# Mutational analysis of a nanobody against a helix-turn-helix DNA binding domain protein

The starting design is a 121-residue nanobody (VHH), modelled with its three complementarity-determining regions (CDRs) and part of its framework resting against the target, a helix-turn-helix DNA binding domain protein.

Target sequence: MAPTDDAPRHPSVQHTLELLSSSDELLAKYLAGVPFSGQEQVVRSVNYTAQEVAQHLSDGPELAAGLRKLLEARDCFERQAQIDADG

Starting design: QWQLVESGGGLVQAGGSLRLSCTASGFIFYIRAMGWYRQTAGNEREWVAFIFRSGRLVYADSVEGRFTISRDNAKNTVYLQMNSLKPEDTAVYYCAALGQNSWGGGEYMYWGQGTPVTVSS

The predicted pose of the binder on its target:
Amino acid sequence: MAPTDDAPRHPSVQHTLELLSSSDELLAKYLAGVPFSGQEQVVRSVNYTAQEVAQHLSDGPELAAGLRKLLEARDCFERQAQIDADG
Amino acid sequence: QWQLVESGGGLVQAGGSLRLSCTASGFIFYIRAMGWYRQTAGNEREWVAFIFRSGRLVYADSVEGRFTISRDNAKNTVYLQMNSLKPEDTAVYYCAALGQNSWGGGEYMYWGQGTPVTVSS
């Protein structure tokens, strides 16, 4: 599936989408074919959701707020994953 | 609309050097990293070296210390300087660009057409 050519988003949306994208470390694992941990899969799932939502919604205050809340949710899920790993 | 244009391959003696180039044209906003994979006959493509938009460099163990990746941001071009070449470096080298965008829900690879490199003993 080829990407559709889109202009950059409003900075408030763009900045949060960048935070909700894979880190260089995760991308390096992808390039090398290294399996993702369960915690890494949680992060990737939230990031995919943010990208999918942004594809279907116009820029505006509700989208910016929603993406910010997804970022906060991702932080919570990561903390829970750490709690689980610590036993 | 998307193109990765590779150049610089060819035949070289063991111990020699080659420099590969790859220029991205068209839609580039979502490209997070550019670099190379290589493929020998009958095998899967294997990762060689990438440079991230952040400037982070990553190399496969088999080439670290011999290959150097660099980028000219103004031209959306990456270079792979291959030194101290060995016969086992013989492969088709594919320029690749790694994107992350909303169209496919995550990581997406764009591939060049490949440039053959032969290192004779």

The structures and binding effects described here, however plausible, are computed rather than measured. Numbering is sequential along each chain and follows no antibody scheme.

The interface centres on the target helix bearing D24, L27, A28, Y30 and L31. Binder F50, F52, L98 and M109 cover its hydrophobic face, joined by framework Y37 and W47. At one end, binder R32 forms a salt bridge with target D24, and S54 hydrogen bonds to the same residue. CDR3 also reaches the target's N-terminal segment and a second helix bearing Q51 and Q55.

Each variant is built on and compared with the template, the best design so far, which is initially the starting design. Mutations carry forward only when a variant becomes the template.

## F52H and L98I

Binder F52 lies across target D24, L27, A28 and L31, while L98 meets target L27, Y30 and L31. With histidine and isoleucine in their places, the variant is predicted to bind far more weakly. No reliable pose emerges, but a smaller, polar ring and a β-branched side chain may cover this hydrophobic face poorly.

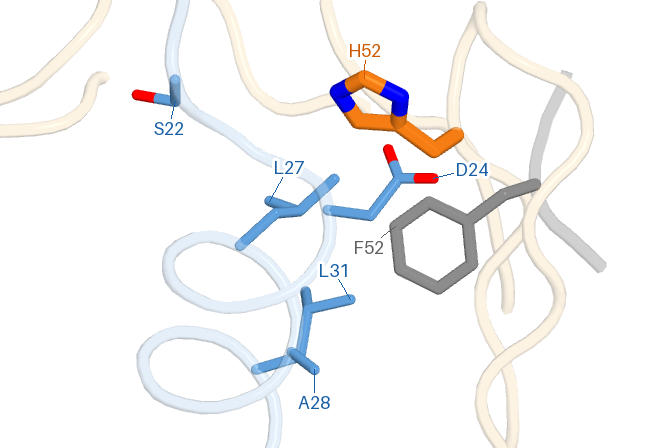
F52H beside target D24, L27, A28 and L31, with the old side chain in gray, the new one in orange and target residues in blue. Each close-up shows one of several predicted models, with close polar atoms joined by dashes; the description keeps to bonds found in a majority of the models.

## F52Y, Q100N, S102L and G105I

This variant adds a hydroxyl to F52 and shortens Q100, which hydrogen bonds to target S22. It also enlarges S102, against target Q51 and Q55, and G105, which grazes target Y48. Predicted affinity falls steeply. The binder cannot be placed with confidence, so crowding by the larger residues and a loss of reach at position 100 are only possibilities.

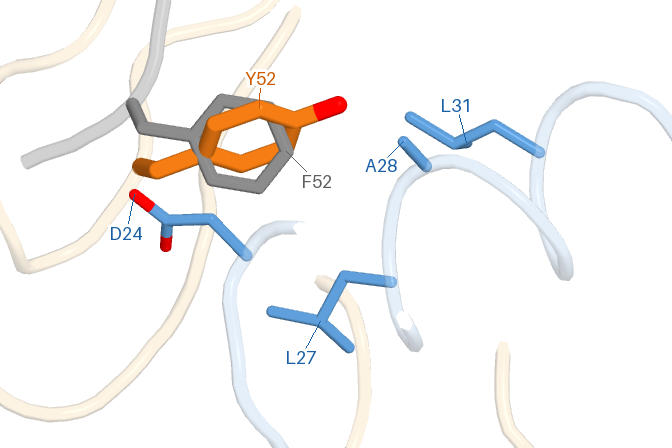
F52Y with target D24, L27, A28 and L31.

## F52R and E107M

Arginine replaces F52 on the helix face. Methionine replaces E107, which forms a salt bridge with target R44, hydrogen bonds to target S22 and lies against target L27 and Y30. The variant ranks lower. Its pose is uncertain, although placing charge near leucines and removing the partner of an arginine could each be costly.

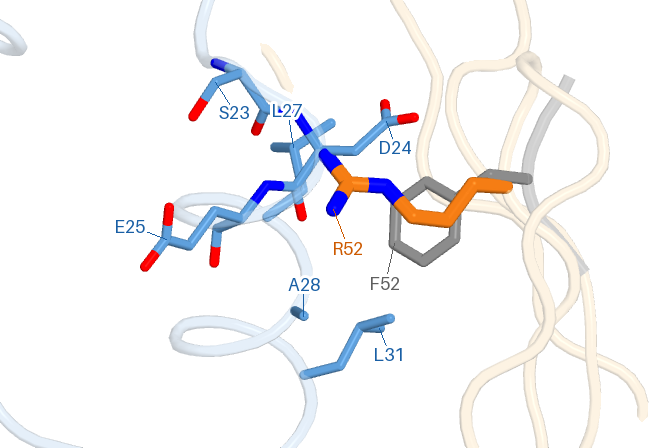
F52R overlaid on the template's pose, near target D24, L27, A28 and L31.

## V58L, L98Y, S102I and W103G

Binder V58 brushes target A28, L98 sits on the hydrophobic face, S102 meets target Q51 and Q55, and W103 rests on target P3 and D6. Mutating them together is predicted to diminish binding. The nanobody adopts a different pose, with Y98 on target S22, L27 and Y30, I102 on target Y48, and L58 still marginal. G103 has no stable partner, so losing the tryptophan may contribute.

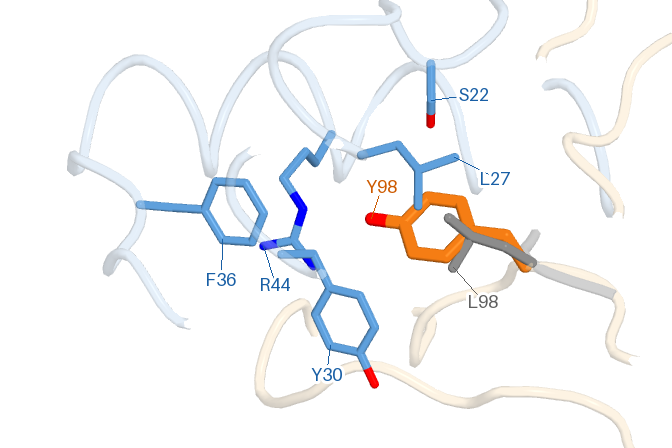
L98Y with target S22, L27 and Y30, the template overlaid on the new pose.

## R56H and W103F

Binder R56, in glancing contact with target D24 and E25, becomes histidine, and W103, on target P3 and D6, becomes phenylalanine. The pair is expected to reduce affinity. In a shifted pose, H56 leaves the target and F103 only skims target Y48 and E52. Binder Y37 and E107 lose hydrogen bonds, suggesting that the cost extends beyond the mutated sites.

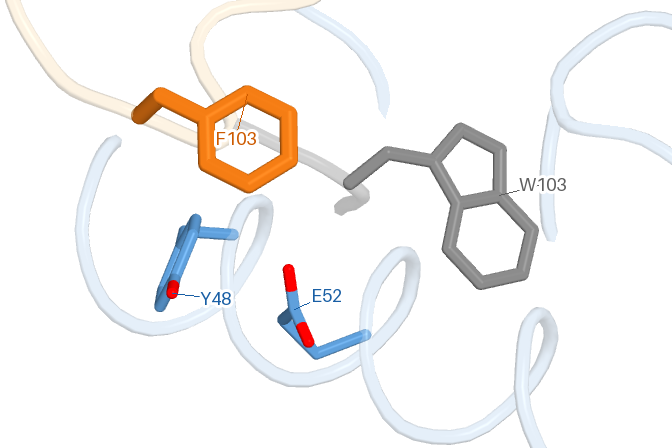
W103F near target Y48 and E52, the template overlaid on the new pose.

## F50L, W103K, Y108F and Y110F

All of these mutations affect aromatic residues: F50 contacts target L31, while W103, Y108 and Y110 gather around target P3. The variant is predicted to bind more weakly. No dependable pose shows why, but proline often packs well against aromatic rings, and lysine may be a poor substitute in that role.

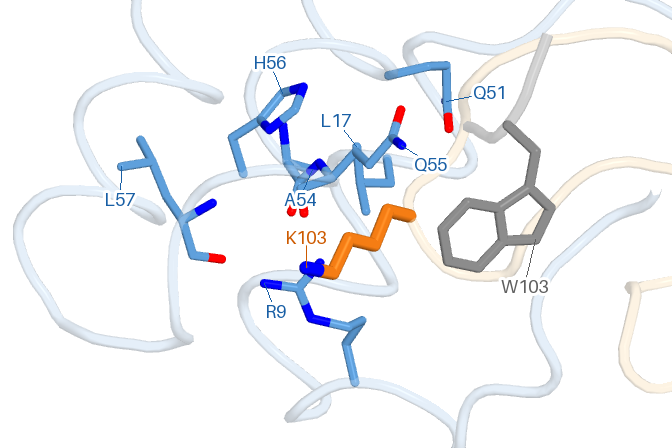
W103K overlaid on the template's pose, with target R9, L17, Q51 and Q55.

## F29Y, L98I, S102H and E107I

In the template, F29 touches target P8, L98 the hydrophobic face and S102 the second helix, while E107 bonds to target S22 and R44. Predicted affinity falls with these replacements. Y29 keeps its contact, but I98 loses target Y30 and H102 has no lasting partner. I107 preserves the packing of glutamate without its polar bonds, and binder Y37 and Q100 lose hydrogen bonds to the target backbone. The thinner polar network is a likely contributor.

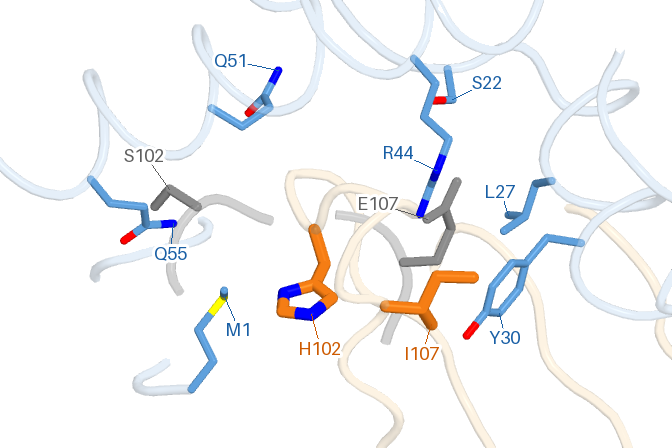
E107I and S102H with target S22, L27, Y30, R44, Q51 and Q55.

## S54K, S102Y, W103L and E107Y

Here S54 and E107, the polar partners of target D24 and R44 respectively, change along with S102 on the second helix and W103 on the N-terminal segment. The variant ranks far lower and has no well-defined pose. Although lysine complements aspartate in charge, it may be too long for the serine's site, and tyrosine cannot replace a salt bridge.

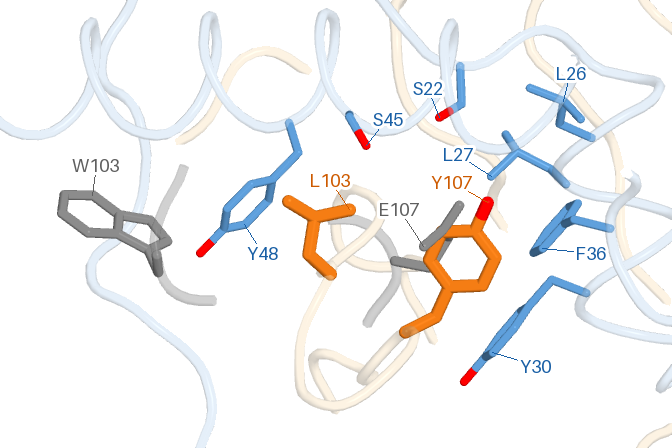
E107Y and W103L with target S22, L27, Y30 and Y48.

## F52L, R56K, S102P and Y108R

The mutated residues are F52 on the helix face, R56 near target D24 and E25, S102 on target Q51 and Q55, and Y108 on target M1 and P3. The combination is predicted to diminish binding. L52 retains only target D24, K56 stays peripheral, P102 meets target R9 and R108 disengages. Binder R32 also loses its salt bridge. Leucine appears too small to span the surface that phenylalanine covers.

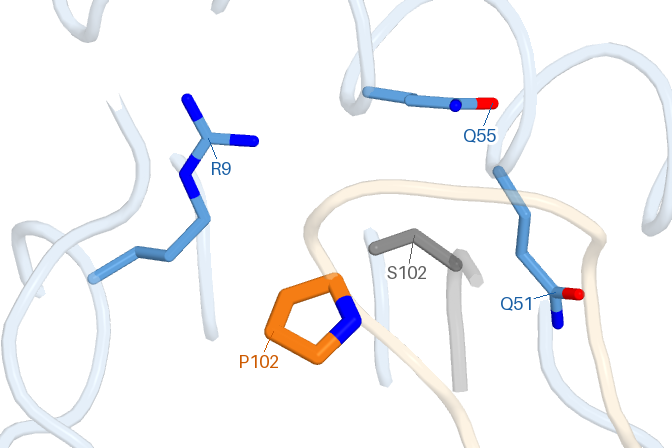
S102P with target R9, Q51 and Q55.

## R32F, F50L, W103Y and Y110L

Binder R32 hydrogen bonds to target S21 and S22 and pairs with target D24. It changes together with F50, on target L31, and W103 and Y110, both on target P3. Predicted affinity falls sharply. The pose is unresolved, but phenylalanine cannot supply arginine's polar bonds, which plausibly accounts for part of the loss.

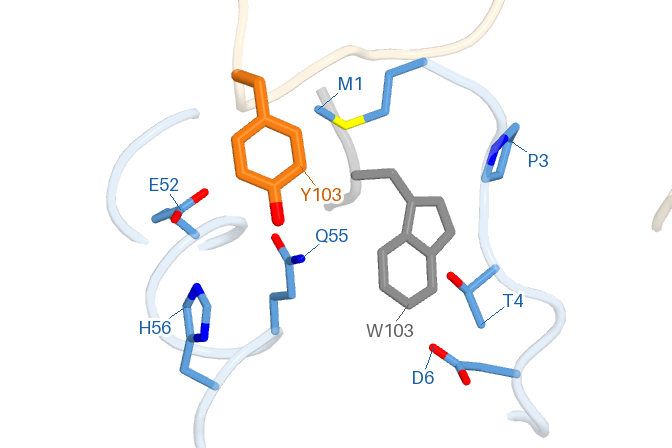
W103Y overlaid on the template's pose, near target P3, D6, E52 and Q55.

## F50R and S102K

Positive charges replace F50, which lies on target L31, and S102, which meets target Q51 and Q55. The variant is predicted to bind much more weakly. Without a trustworthy pose the cause is uncertain, though burying arginine against leucine would be unfavorable.

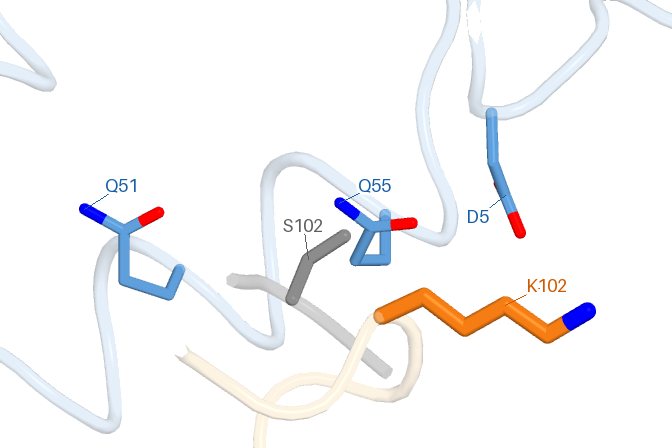
S102K with target D5, Q51 and Q55.

## F52N, S54Y, Q100T and Y110I

Binder F52 covers the helix face, S54 and Q100 hydrogen bond to target D24 and S22 respectively, and Y110 touches target P3. Replacing them is expected to reduce affinity greatly. The new contacts cannot be assigned, but hydrophobic cover and hydrogen bonding may suffer together.

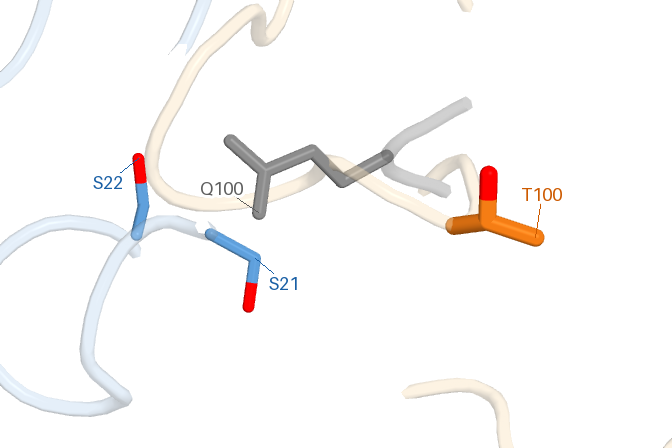
Q100T overlaid on the template's pose, beside target S21 and S22.

## I28T, S102R, W103R and G104T

Threonines replace I28 and G104, neither of which holds a steady contact. Arginines replace S102, on target Q51 and Q55, and W103, on target P3 and D6. The variant is predicted to bind more tightly and becomes the template.

The pose shifts, and R103 runs along target D5, D6, A7 and R9. It forms a salt bridge with D5 and hydrogen bonds to the A7 backbone, while its own backbone bonds to R9 despite their like charges. R102 lies on target P8 and bonds through its backbone to target Q14. T104 meets target Q55, and T28 grazes target D6.

Elsewhere, binder N101 and G105 gain hydrogen bonds to target D5 and Q51 respectively, F29 moves from target P8 to P3, and L98 loses some packing. The new polar network around CDR3 probably outweighs the losses, although no single mutation can be credited.

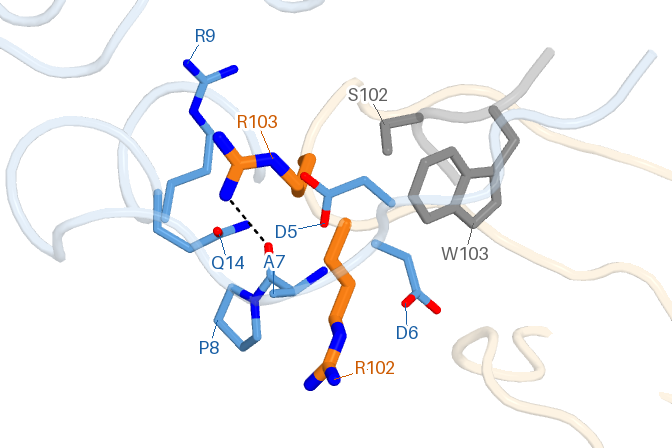
W103R and S102R with target D5 to R9 and Q14, the previous template overlaid on the new pose.

## F29S and G106I

Binder F29 now lies against target A2, P3 and D6, with a hydrogen bond from its backbone to D6, while G106 scarcely reaches target Q51. With serine and isoleucine in these positions, predicted affinity rises, and both mutations are carried forward. S29 keeps only a faint contact with target D6, whereas I106 settles against target Q51. Packing on a helix may be worth more than contact with a probably flexible terminus, but the two effects are not separated.

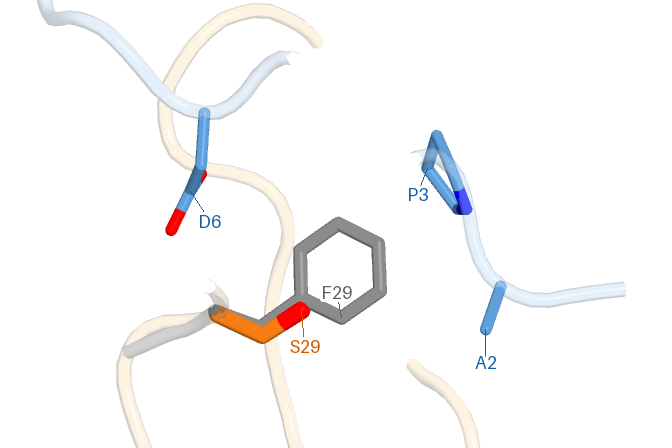
F29S with target A2, P3 and D6.

## R53S and G105M

Binder R53 has no consistent target contact, and G105 hydrogen bonds through its backbone to target Q51. The two mutations are predicted to boost binding, and this variant becomes the template. M105 keeps the backbone bond and extends onto target L17, E18 and S21. S53 stays off the target, and binder Q100 loses a hydrogen bond to target S21. Added packing by the flexible, nonpolar methionine is the most visible explanation, though an indirect effect of R53S is possible.

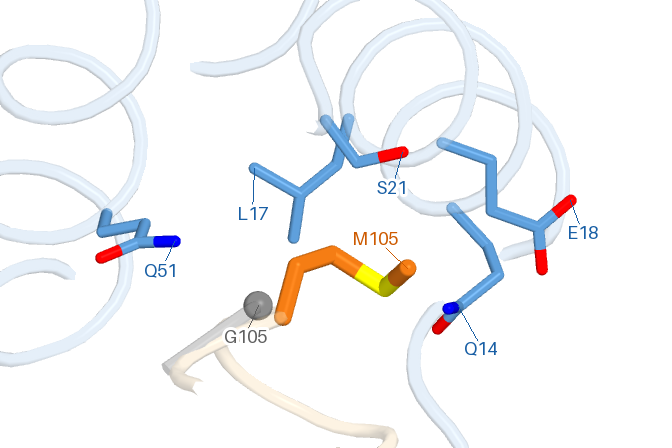
G105M among target Q14, L17, E18, S21 and Q51.

## F52H, L98W, R103Q and T104Y

In this template, F52 and L98 both touch target L27 and L31, R103 follows target D5, A7 and R9, and T104 meets target A54 and Q55. The variant ranks far lower. H52 loses target L31, and Q103 retains only packing on target R9, without the hydrogen bonds. W98 adds target Y30 and Y104 keeps the same partners, yet binder M105, I106 and E107 each lose some packing. Both the helix face and the CDR3 contacts appear to loosen.

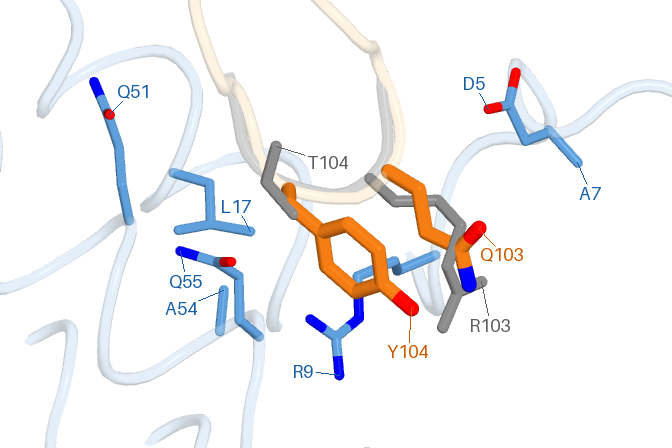
R103Q and T104Y with target D5, A7, R9, A54 and Q55.

## V58P and R103H

Binder V58, now resting on target A28, becomes proline, and R103, on the target's N-terminal segment, becomes histidine. The variant is predicted to bind more weakly. The contacts do not readily explain this, since P58 still meets target A28 and H103 keeps the hydrogen bonds to target A7 and R9. Reduced positive charge near target D5 and D6, or backbone strain from proline, may be responsible.

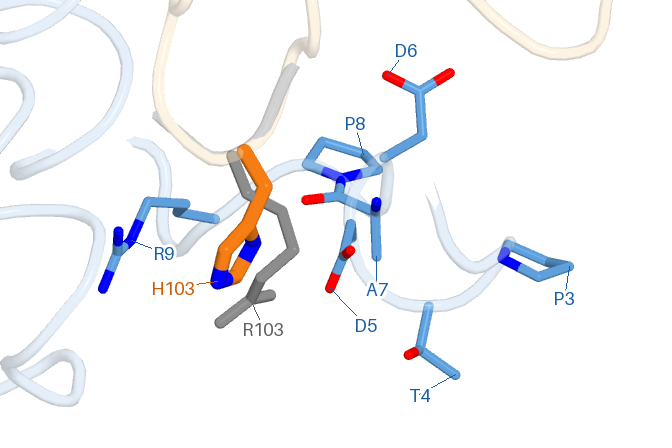
R103H beside target D5, D6, A7 and R9.

## R32Q and M109V

Binder R32 pairs with target D24, bonds to the backbone of target S22 and lies on target L27, while M109 contacts target L31. Shortening both is expected to reduce affinity. Q32 merely brushes target L27, and V109 only skims target Y30 and L31. A new contact between binder Y110 and target A2 apparently cannot offset the lost polar bonds and packing.

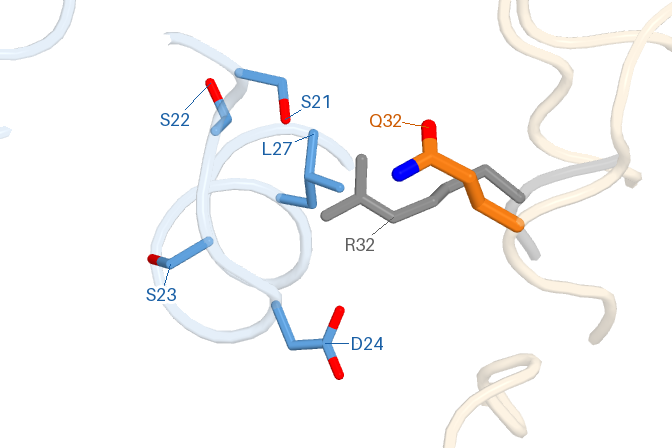
R32Q with target S21, S22, D24 and L27.

## The final design and the target's preferences

The best design carries I28T, F29S, R53S, S102R, W103R, G104T, G105M and G106I. It ranks far higher than the starting design, and its interface is predicted with confidence.

Final design: QWQLVESGGGLVQAGGSLRLSCTASGFTSYIRAMGWYRQTAGNEREWVAFIFSSGRLVYADSVEGRFTISRDNAKNTVYLQMNSLKPEDTAVYYCAALGQNRRTMIEYMYWGQGTPVTVSS

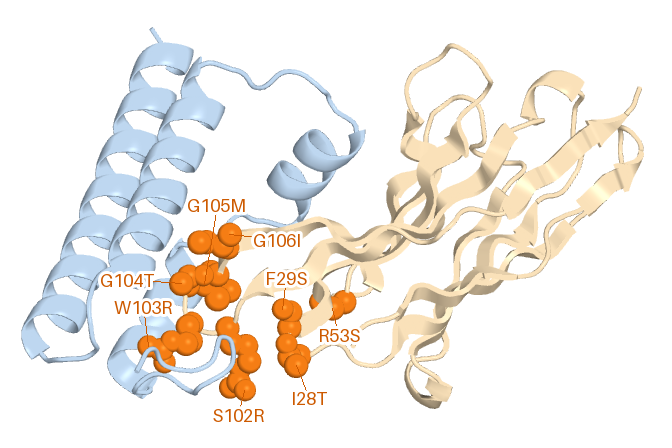
The final complex, with the target in pale blue, the binder in pale orange and the side chains that differ from the start as orange spheres.

The predictions favor hydrophobic cover for target L27, A28, L31 and A32, supplied by aromatic residues at binder positions 47, 50 and 52 and nonpolar chains at 58, 98 and 109. Polar bonds border this patch: binder R32 and the small S54 engage target D24, and Y37 bonds to the backbone of target L31.

In CDR3, they favor a loop that joins the target's N-terminal segment to its helices. Binder N101 and the backbone of R102 provide hydrogen bonds, and the long, positively charged R103 lies beside acidic target D5. Binder T104, M105 and I106 add packing around target L17, Q51 and Q55, while E107 hydrogen bonds to target Q51. Large side chains appear dispensable at binder positions 29 and 53.

The predictions argue against replacing binder R32, F50, F52, S54 or E107, or exchanging R103 for a shorter, less charged residue, as every variant that does so ranks lower. Because the mutations always occur in combination, these preferences for individual positions remain inferences.